Side-chain changes in a minibinder against a DUF1722 domain-containing protein

A tyrosine on one of the target's helices lay at the heart of the binding site, within hydrogen-bonding reach of the binder's backbone. The target was a DUF1722 domain-containing protein from Lactobacillales, and the binder was a 64-residue minibinder. All structures and effects on binding were computed predictions, and none was measured.

Target sequence: MNQREAQQEWARWKYYVMARSQAEYLSLRQLFSGNQWDEEKEKSFVASLQRIQKLPANPKAMRNAYEHVWGYYKKQATSDERATFYQKLTAISETKDEALAYLRYLNEKYPNQYLTDSKLFT

Starting binder sequence: QYYDEDYLKNDPDFQHEFKAFKKYVKKHGNKRYIGLSDEEKFEAFAVLYVKKPDATFDKYVRAD

Predicted complex (target, then binder):
């Protein structure tokens, strides 16, 4: 996987990773921020994604990631949609998450292809 | 270089936060940044974005 392909794949995984672990998100963000891409970085990226997919629910990370995604709809959304999003965001627990489905609804109403392709939504 | 400039310029997440940063600087008159050109603002923000991502989102996007 060349650097451009890896950057595109990272773009699809960013919010999924952020919703699972802020620490893992920052580590991978740092990995892609440098000027060099090589086989060791590719191996690290692939291994990190496998590990991250096994992480348990993390409500703090989920709320952080979903608020980042909400930022893309913030200017188009109605005041009722803002209130509904924040109600669902604050209600997130280890066993309850209605905010992700609401973000999917917002993306259907206010389409953004970058987010449509995100692993967070798929 | 501390960051990949071309990557950040084409990253929608970066551009979203950078736009919010510029708006914040204009609104609140931050001494450090208010007099900088857009290119100088980009360079300063790119370092912050790479090193302190939660701080940049919290300060500039959530505050907007």
């Amino acid at each position: 996987m060349n650097q451009r392909e890896a950057q595109q794949e990272w773009a699809r995984w960013k919010y999924y990773v952020m919703a699972r672990s802020q620490a893992e998100y920052l580590s991978l963000r740092q990995l892609f921020s440098g000027n060099q891409w090589d086989e060791e970085k590719e191996k690290s990226f692939v291994a990190s994604l496998q590990r991250i997919q096994k992480l348990p629910a993390n409500p703090k990370a989920m709320r952080n990631a979903y608020e980042h995604v909400w930022g893309y709809y913030k200017k188009q959304a109605t005041s009722d949609e803002r209130a509904t999003f924040y109600q669902k965001l604050t209600a997130i627990s280890e066993t309850k998450d209605e905010a992700l489905a609401y973000l999917r609804y917002l993306n259907e109403k206010y389409p953004n292809q970058y987010l449509t392709d995100s692993k967070l939504f798929t | 270089q501390y960051y990949d400039e071309d990557y950040l310029k084409n990253d929608p997440d970066f551009q979203h936060e950078f736009k919010a940063f510029k708006k914040y600087v204009k609104k609140h008159g931050n001494k450090r940044y208010i007099g900088l050109s857009d290119e100088e603002k980009f360079e300063a923000f790119a370092v912050l974005y790479v090193k302190k991502p939660d701080a940049t989102f919290d300060k500039y996007v959530r505050a907007d």

That tyrosine, target Y72, met binder P12 and D13 at the start of helix 2, while binder D11 and D13 formed salt bridges with target K14. Further along the binder, Y49, P53 and F57 rested on target R29, L26 and H68, respectively, and binder R62 paired with target E67. Each trial altered the baseline, meaning the best design up to that point, and was compared with it.

Trial 1 made the changes Q1N and P53N, and the predicted outcome was essentially no change in binding. The binder's first residue lost its backbone hydrogen bond to target N35. In helix 4, N53 lay against target L26 as the proline had and added a backbone hydrogen bond to target R29. The effects were either small or offsetting, and the starting design remained the baseline.

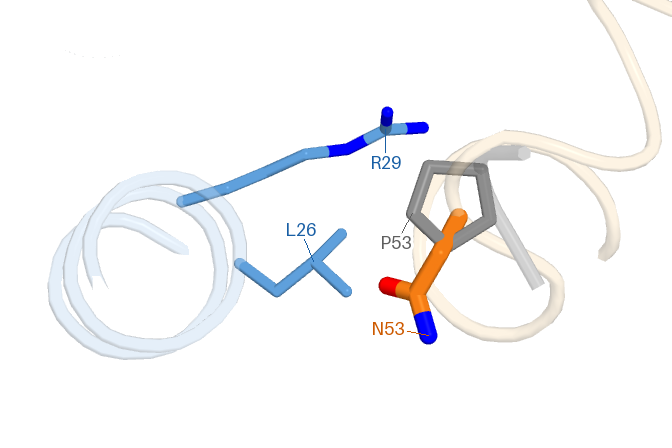
P53N is shown near target L26 and R29, with the old side chain gray, the new one orange and the target's residues blue. These views use one predicted model apiece and draw its polar contacts as dashes; the text counts only contacts that most of the models share.

In trial 2, the K23R and D54E variant was predicted to be a far better binder. In helix 4, D54 had scarcely reached target Q22, whereas the longer glutamate packed against it and formed a hydrogen bond. In helix 2, R23 added packing against target K75 despite their like charges. Extra reach may have helped at either position, and both changes were carried forward.

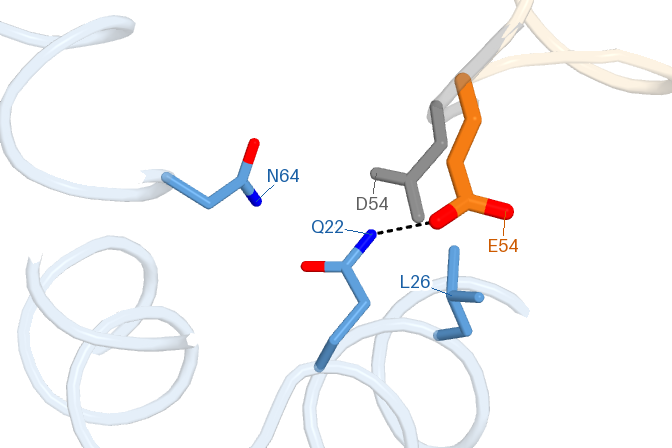
D54E is shown with target Q22, L26 and N64.

With F57V and R62N in trial 3, the complex was expected to bind far less tightly. The small valine lost the ring's packing on target H68. In the binder's C-terminal loop, N62 still touched target E67 but lacked the charge for a salt bridge, and the backbone hydrogen bond to target K74 disappeared. Either substitution could have caused the decline, and neither was kept.

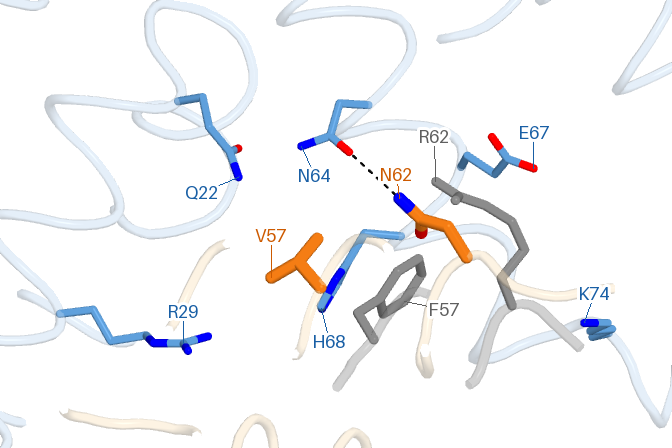
R62N and F57V are shown with target residues including E67, H68 and K74.

In trial 4, F18L and F57Y raised predicted binding. Binder position 18, in helix 2, made no consistent target contact before or after, and Y57 sat against target H68 as the phenylalanine had. The contacts did not explain the gain. Both changes entered the baseline.

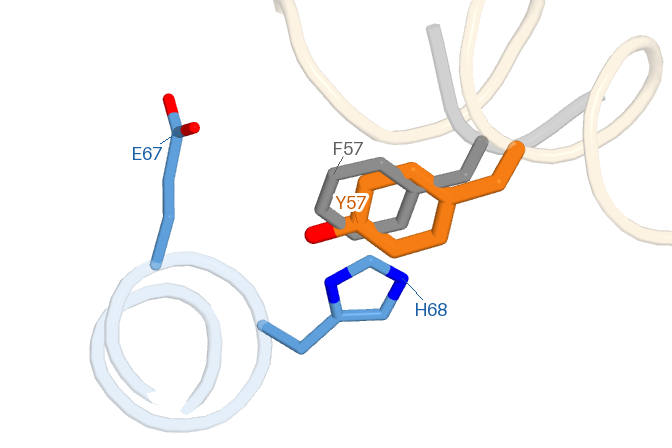
F57Y is shown beside target E67 and H68.

Trial 5 introduced D6N and H16L, and the computed outcome was an improvement. Binder position 6, in helix 1, stayed off the interface. In the baseline H16 had leaned on target Y72, while leucine covered both Y72 and G71. Glycine leaves a helix surface exposed, which a nonpolar side chain may fit well, although a contribution from D6N could not be excluded. Both changes were retained.

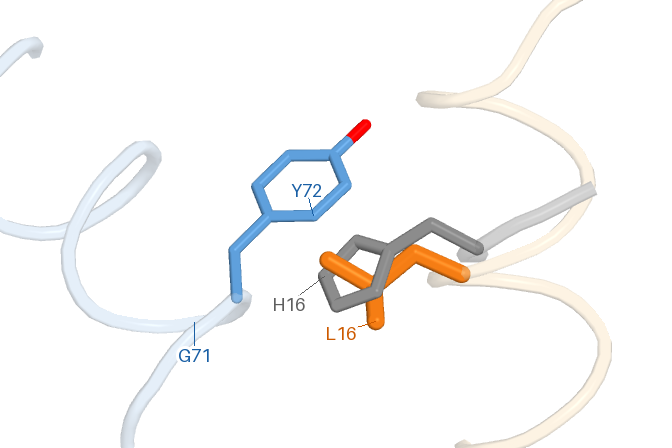
H16L is shown beside target G71 and Y72.

In trial 6, the E54K and R62K variant was modelled as a far worse binder. K54 stayed against target L26 but lost the hydrogen bond to target Q22. K62 kept a positive charge yet gave up the contacts with target E67 and K74, suggesting that arginine's length and broad guanidinium group mattered as well. The baseline was unchanged.

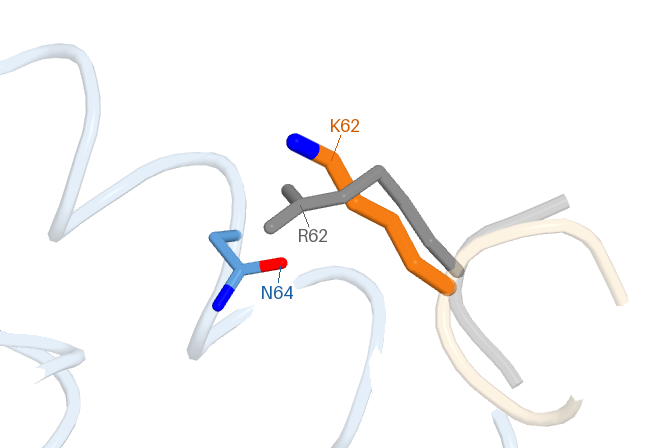
R62K is shown near target N64, with the old binder laid onto the new pose.

The trial 7 complex, carrying P12A and D13Y, was predicted to bind far less tightly. The binder could no longer be placed reliably on the target. In the baseline, P12 packed against target Y72 and Y114, while D13 paired with target K14 and hydrogen-bonded to target Y15, Y72 and Y114. A bulky, neutral ring probably could not replace a small carboxylate among these donors, and alanine offered less packing surface than proline. Both changes were dropped.

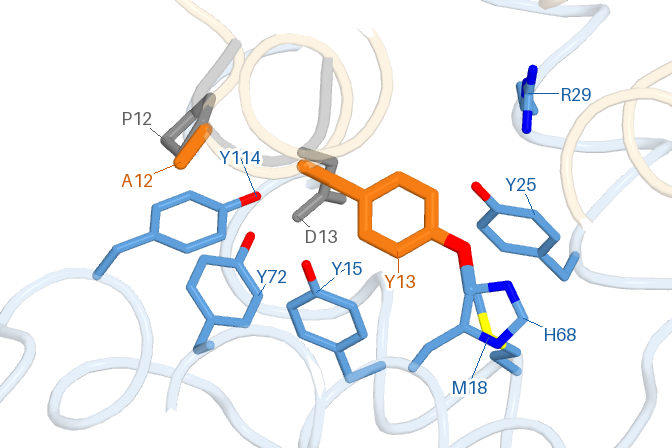
D13Y and P12A are shown with target residues including Y15, Y72 and Y114.

In trial 8, N30D and Y57F kept predicted binding about steady. Binder loop position 30 had no lasting target contact in either form, and F57 packed on target E67 as well as H68. The tyrosine hydroxyl thus appeared dispensable, which raised the possibility that F18L had contributed indirectly in trial 4. The baseline kept N30 and Y57.

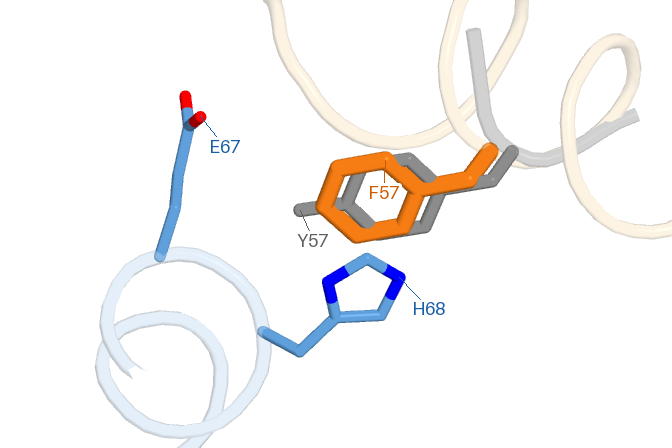
Y57F is shown beside target E67 and H68.

Trial 9 made the changes D4S and P12N, and the predicted outcome was a large decline. In the N-terminal loop, S4 gained a main-chain hydrogen bond with target S33 and packing on target N35. N12 preserved the proline's contacts, so the local picture did not explain the result. Further away, binder E54 and R62 lost their hydrogen bonds to target Q22 and K74, perhaps because proline's rigidity had helped position the binder. Neither change was kept.

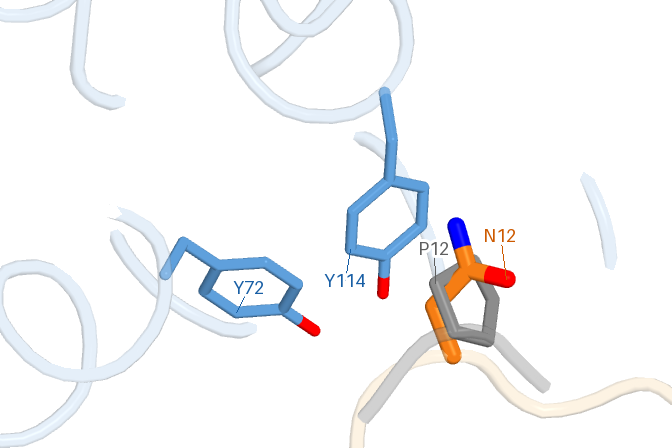
P12N is shown beside target Y72 and Y114.

In trial 10, the Y7Q and Y57R variant was computed to be a far worse binder. No dependable binding arrangement emerged. Binder Y7, in helix 1, had rested on target Q7, and binder Y57 on target H68. Exchanging both rings for flexible polar chains plausibly removed flat packing surfaces at separate parts of the interface, and the variant was set aside.

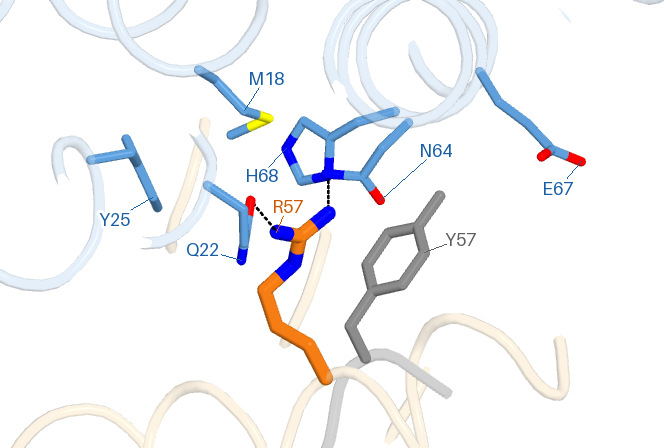
Y57R is shown with target residues including N64, E67 and H68.

With P12V and P53D in trial 11, the complex was expected to bind far less tightly. Its geometry was too uncertain to assign new contacts. The prolines had supplied rigid, nonpolar surfaces, P12 to target Y72 and Y114 and P53 to target L26 and R29. Because asparagine had been tolerated at position 53, P12V was a plausible cause, though the charge of D53 may also have mattered. The baseline stood.

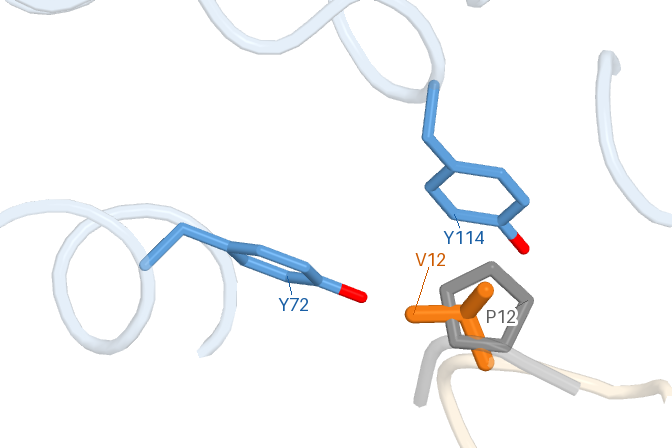
P12V is shown beside target Y72 and Y114.

In trial 12, D13L and R62N sharply lowered predicted binding. The binder again had no well-defined placement. Leucine could not reproduce the aspartate's polar bonds with target K14 and the surrounding tyrosines, and asparagine could not form a salt bridge with target E67. With both charged anchors removed together, their separate costs were unknown. Neither change was carried forward.

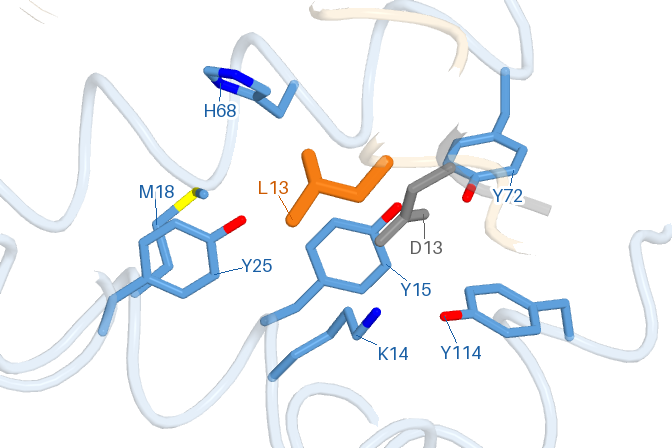
D13L is shown with target residues including K14, Y15, Y72 and Y114.

Trial 13 introduced D11V and L16M, and the modelled outcome was a steep decline. M16 covered target G71 and Y72 as leucine had. V11, in the loop before helix 2, lost the salt bridge to target K14, and binder P12 and D13 lost hydrogen bonds to target Y72 and Y15, respectively. This pattern pointed toward the missing carboxylate without isolating it, and both changes were discarded.

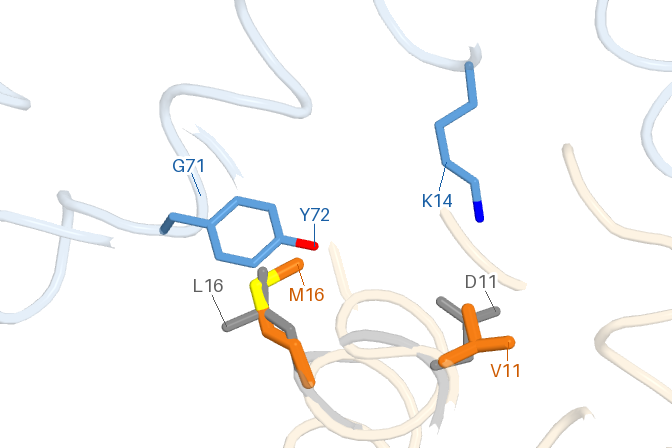
L16M and D11V are shown with target K14, G71 and Y72.

In trial 14, the R23K and Y57H variant was predicted to be a far worse binder. K23 no longer stayed near target K75. H57 left target H68 for target M18, Q22, Y25 and L26 and hydrogen-bonded to target N64, while binder D13 lost its side-chain bonds to target Y72 and Y114. The new contacts apparently did not compensate for those lost, and the baseline was retained.

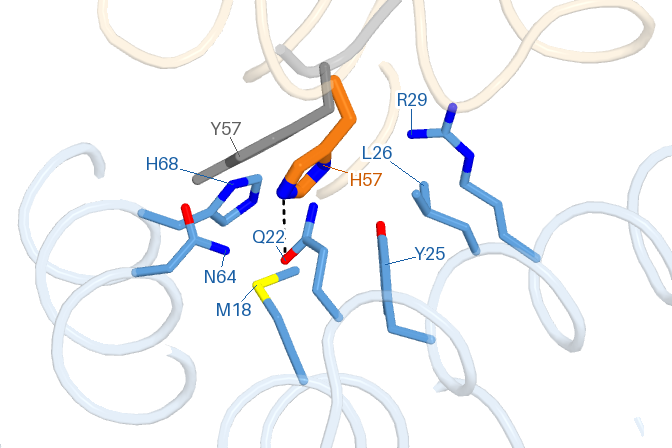
Y57H is shown with target residues including Q22, Y25, N64 and H68, with the old binder laid onto the new pose.

The trial 15 complex, carrying L16I and R23V, was computed to bind less tightly. I16 touched target Y72 but not G71, possibly because it branches closer to the backbone than leucine. V23 made no stable target contact, and the binder's tail lost the R62 backbone bond to target K74 and the D64 salt bridge to target K75. Neither change was adopted.

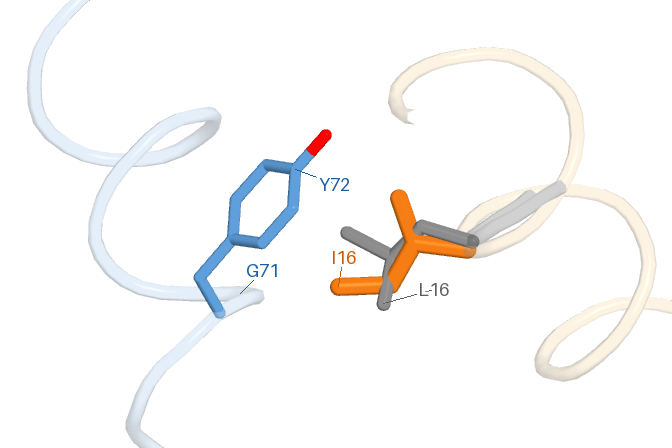
L16I is shown beside target G71 and Y72.

In trial 16, Y7R and L16R lowered predicted binding. Both arginines kept the earlier packing and added hydrogen bonds to the target's backbone, R7 at target F32 and G34 and R16 at target G71. However, R16 brought a positive charge close to target K74, and binder P53 slipped off target L26. Repulsion and the cost of stripping water from charged groups may have outweighed the new bonds. The variant was dropped.

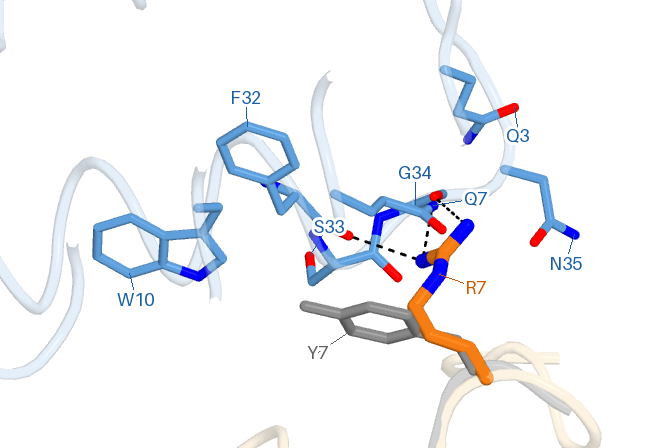
Y7R is shown with target residues including Q7, F32 and G34.

Trial 17 made the changes R23Q and Y49W, and the expected outcome was a large decline. Q23 lay clear of the target. In helix 3, Y49 had held target R29 through packing and a backbone hydrogen bond, whereas W49 rested on target Y25 and H68. The whole binder shifted, and its P12 and D13 lost their hydrogen bonds to target Y72. The larger ring may not have fitted the original arrangement, and the baseline stood.

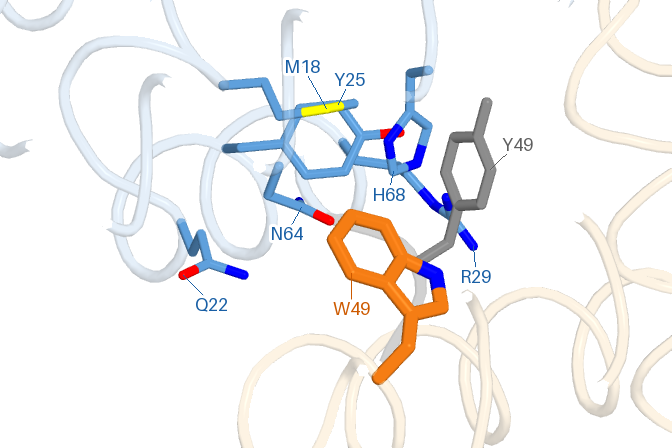
Y49W is shown with target residues including Y25, R29 and H68, with the old binder laid onto the new pose.

In trial 18, the D4F and R23D variant was modelled as a worse binder. F4 lost the aspartate's glancing contact with target S33. Although opposite in charge to target K75, D23 only grazed it, and binder R62 and D64 lost their backbone hydrogen bonds to target K74. Aspartate was perhaps too short to benefit from the charge reversal. Neither change was kept.

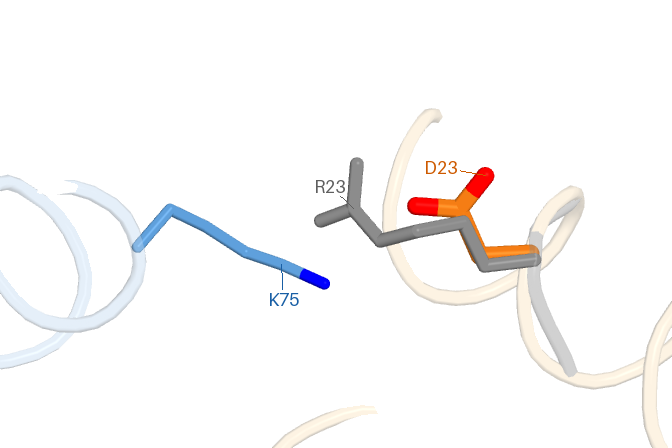
R23D is shown near target K75.

With L16Q and Y57F in trial 19, the complex was predicted to bind less tightly. Q16 stayed on target Y72 but exchanged packing on target G71 for a hydrogen bond to its backbone, and binder E54 lost contact with target L26. F57 packed as it had in the roughly neutral trial 8, so the polar residue at position 16 was the likelier cause. The baseline was unchanged.

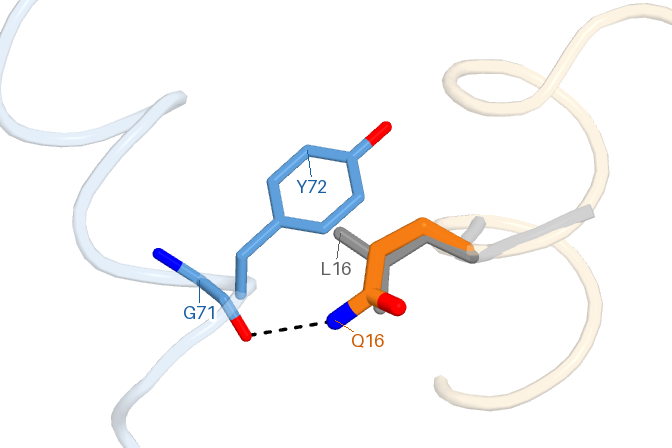
L16Q is shown beside target G71 and Y72.

The best design overall was the trial 5 variant, which carried D6N, H16L, F18L, K23R, D54E and F57Y. It was predicted to bind far better than the start, and its interface was modelled with confidence.

Final binder sequence: QYYDENYLKNDPDFQLELKAFKRYVKKHGNKRYIGLSDEEKFEAFAVLYVKKPEATYDKYVRAD

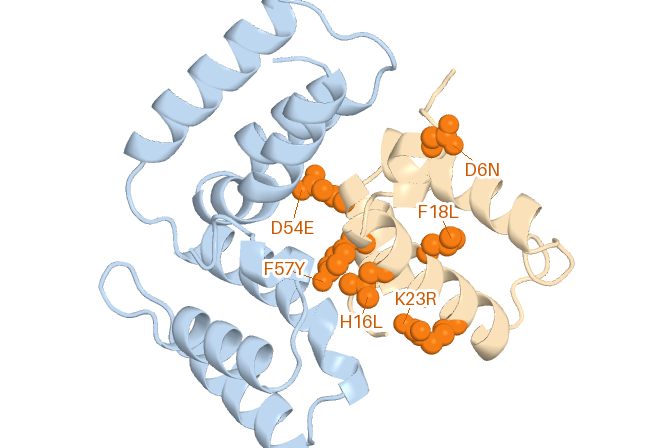
The whole final complex is shown with the target pale blue, the binder pale orange and the side chains that differ from the start as orange spheres.

Because the changes came in pairs, preferences at single positions remained inferences. The predictions favored a binder with D11, P12 and D13 around the start of helix 2, presenting small carboxylates and a rigid ring to target K14, Y15, Y72 and Y114. They also favored leucine at 16 over target G71 and Y72, tyrosine or phenylalanine at 57 against target H68, and arginine at 62 opposite target E67, with the tail's backbone bonded to target K74. Glutamate at 54, reaching target Q22, was favored together with arginine at 23, as were the tyrosines at 7 and 49 that rested on target Q7 and R29.

The predictions disfavored variants that replaced any of binder residues 11 to 13, shortened either of those arginines, put a polar or beta-branched residue at 16, enlarged 49 to tryptophan, or placed valine, histidine or arginine at 57. Added contacts near the binder's N terminus did not rescue such variants. Above all, the predictions favored keeping the hydrogen-bond network around target Y72 intact, with close-fitting side chains beside it.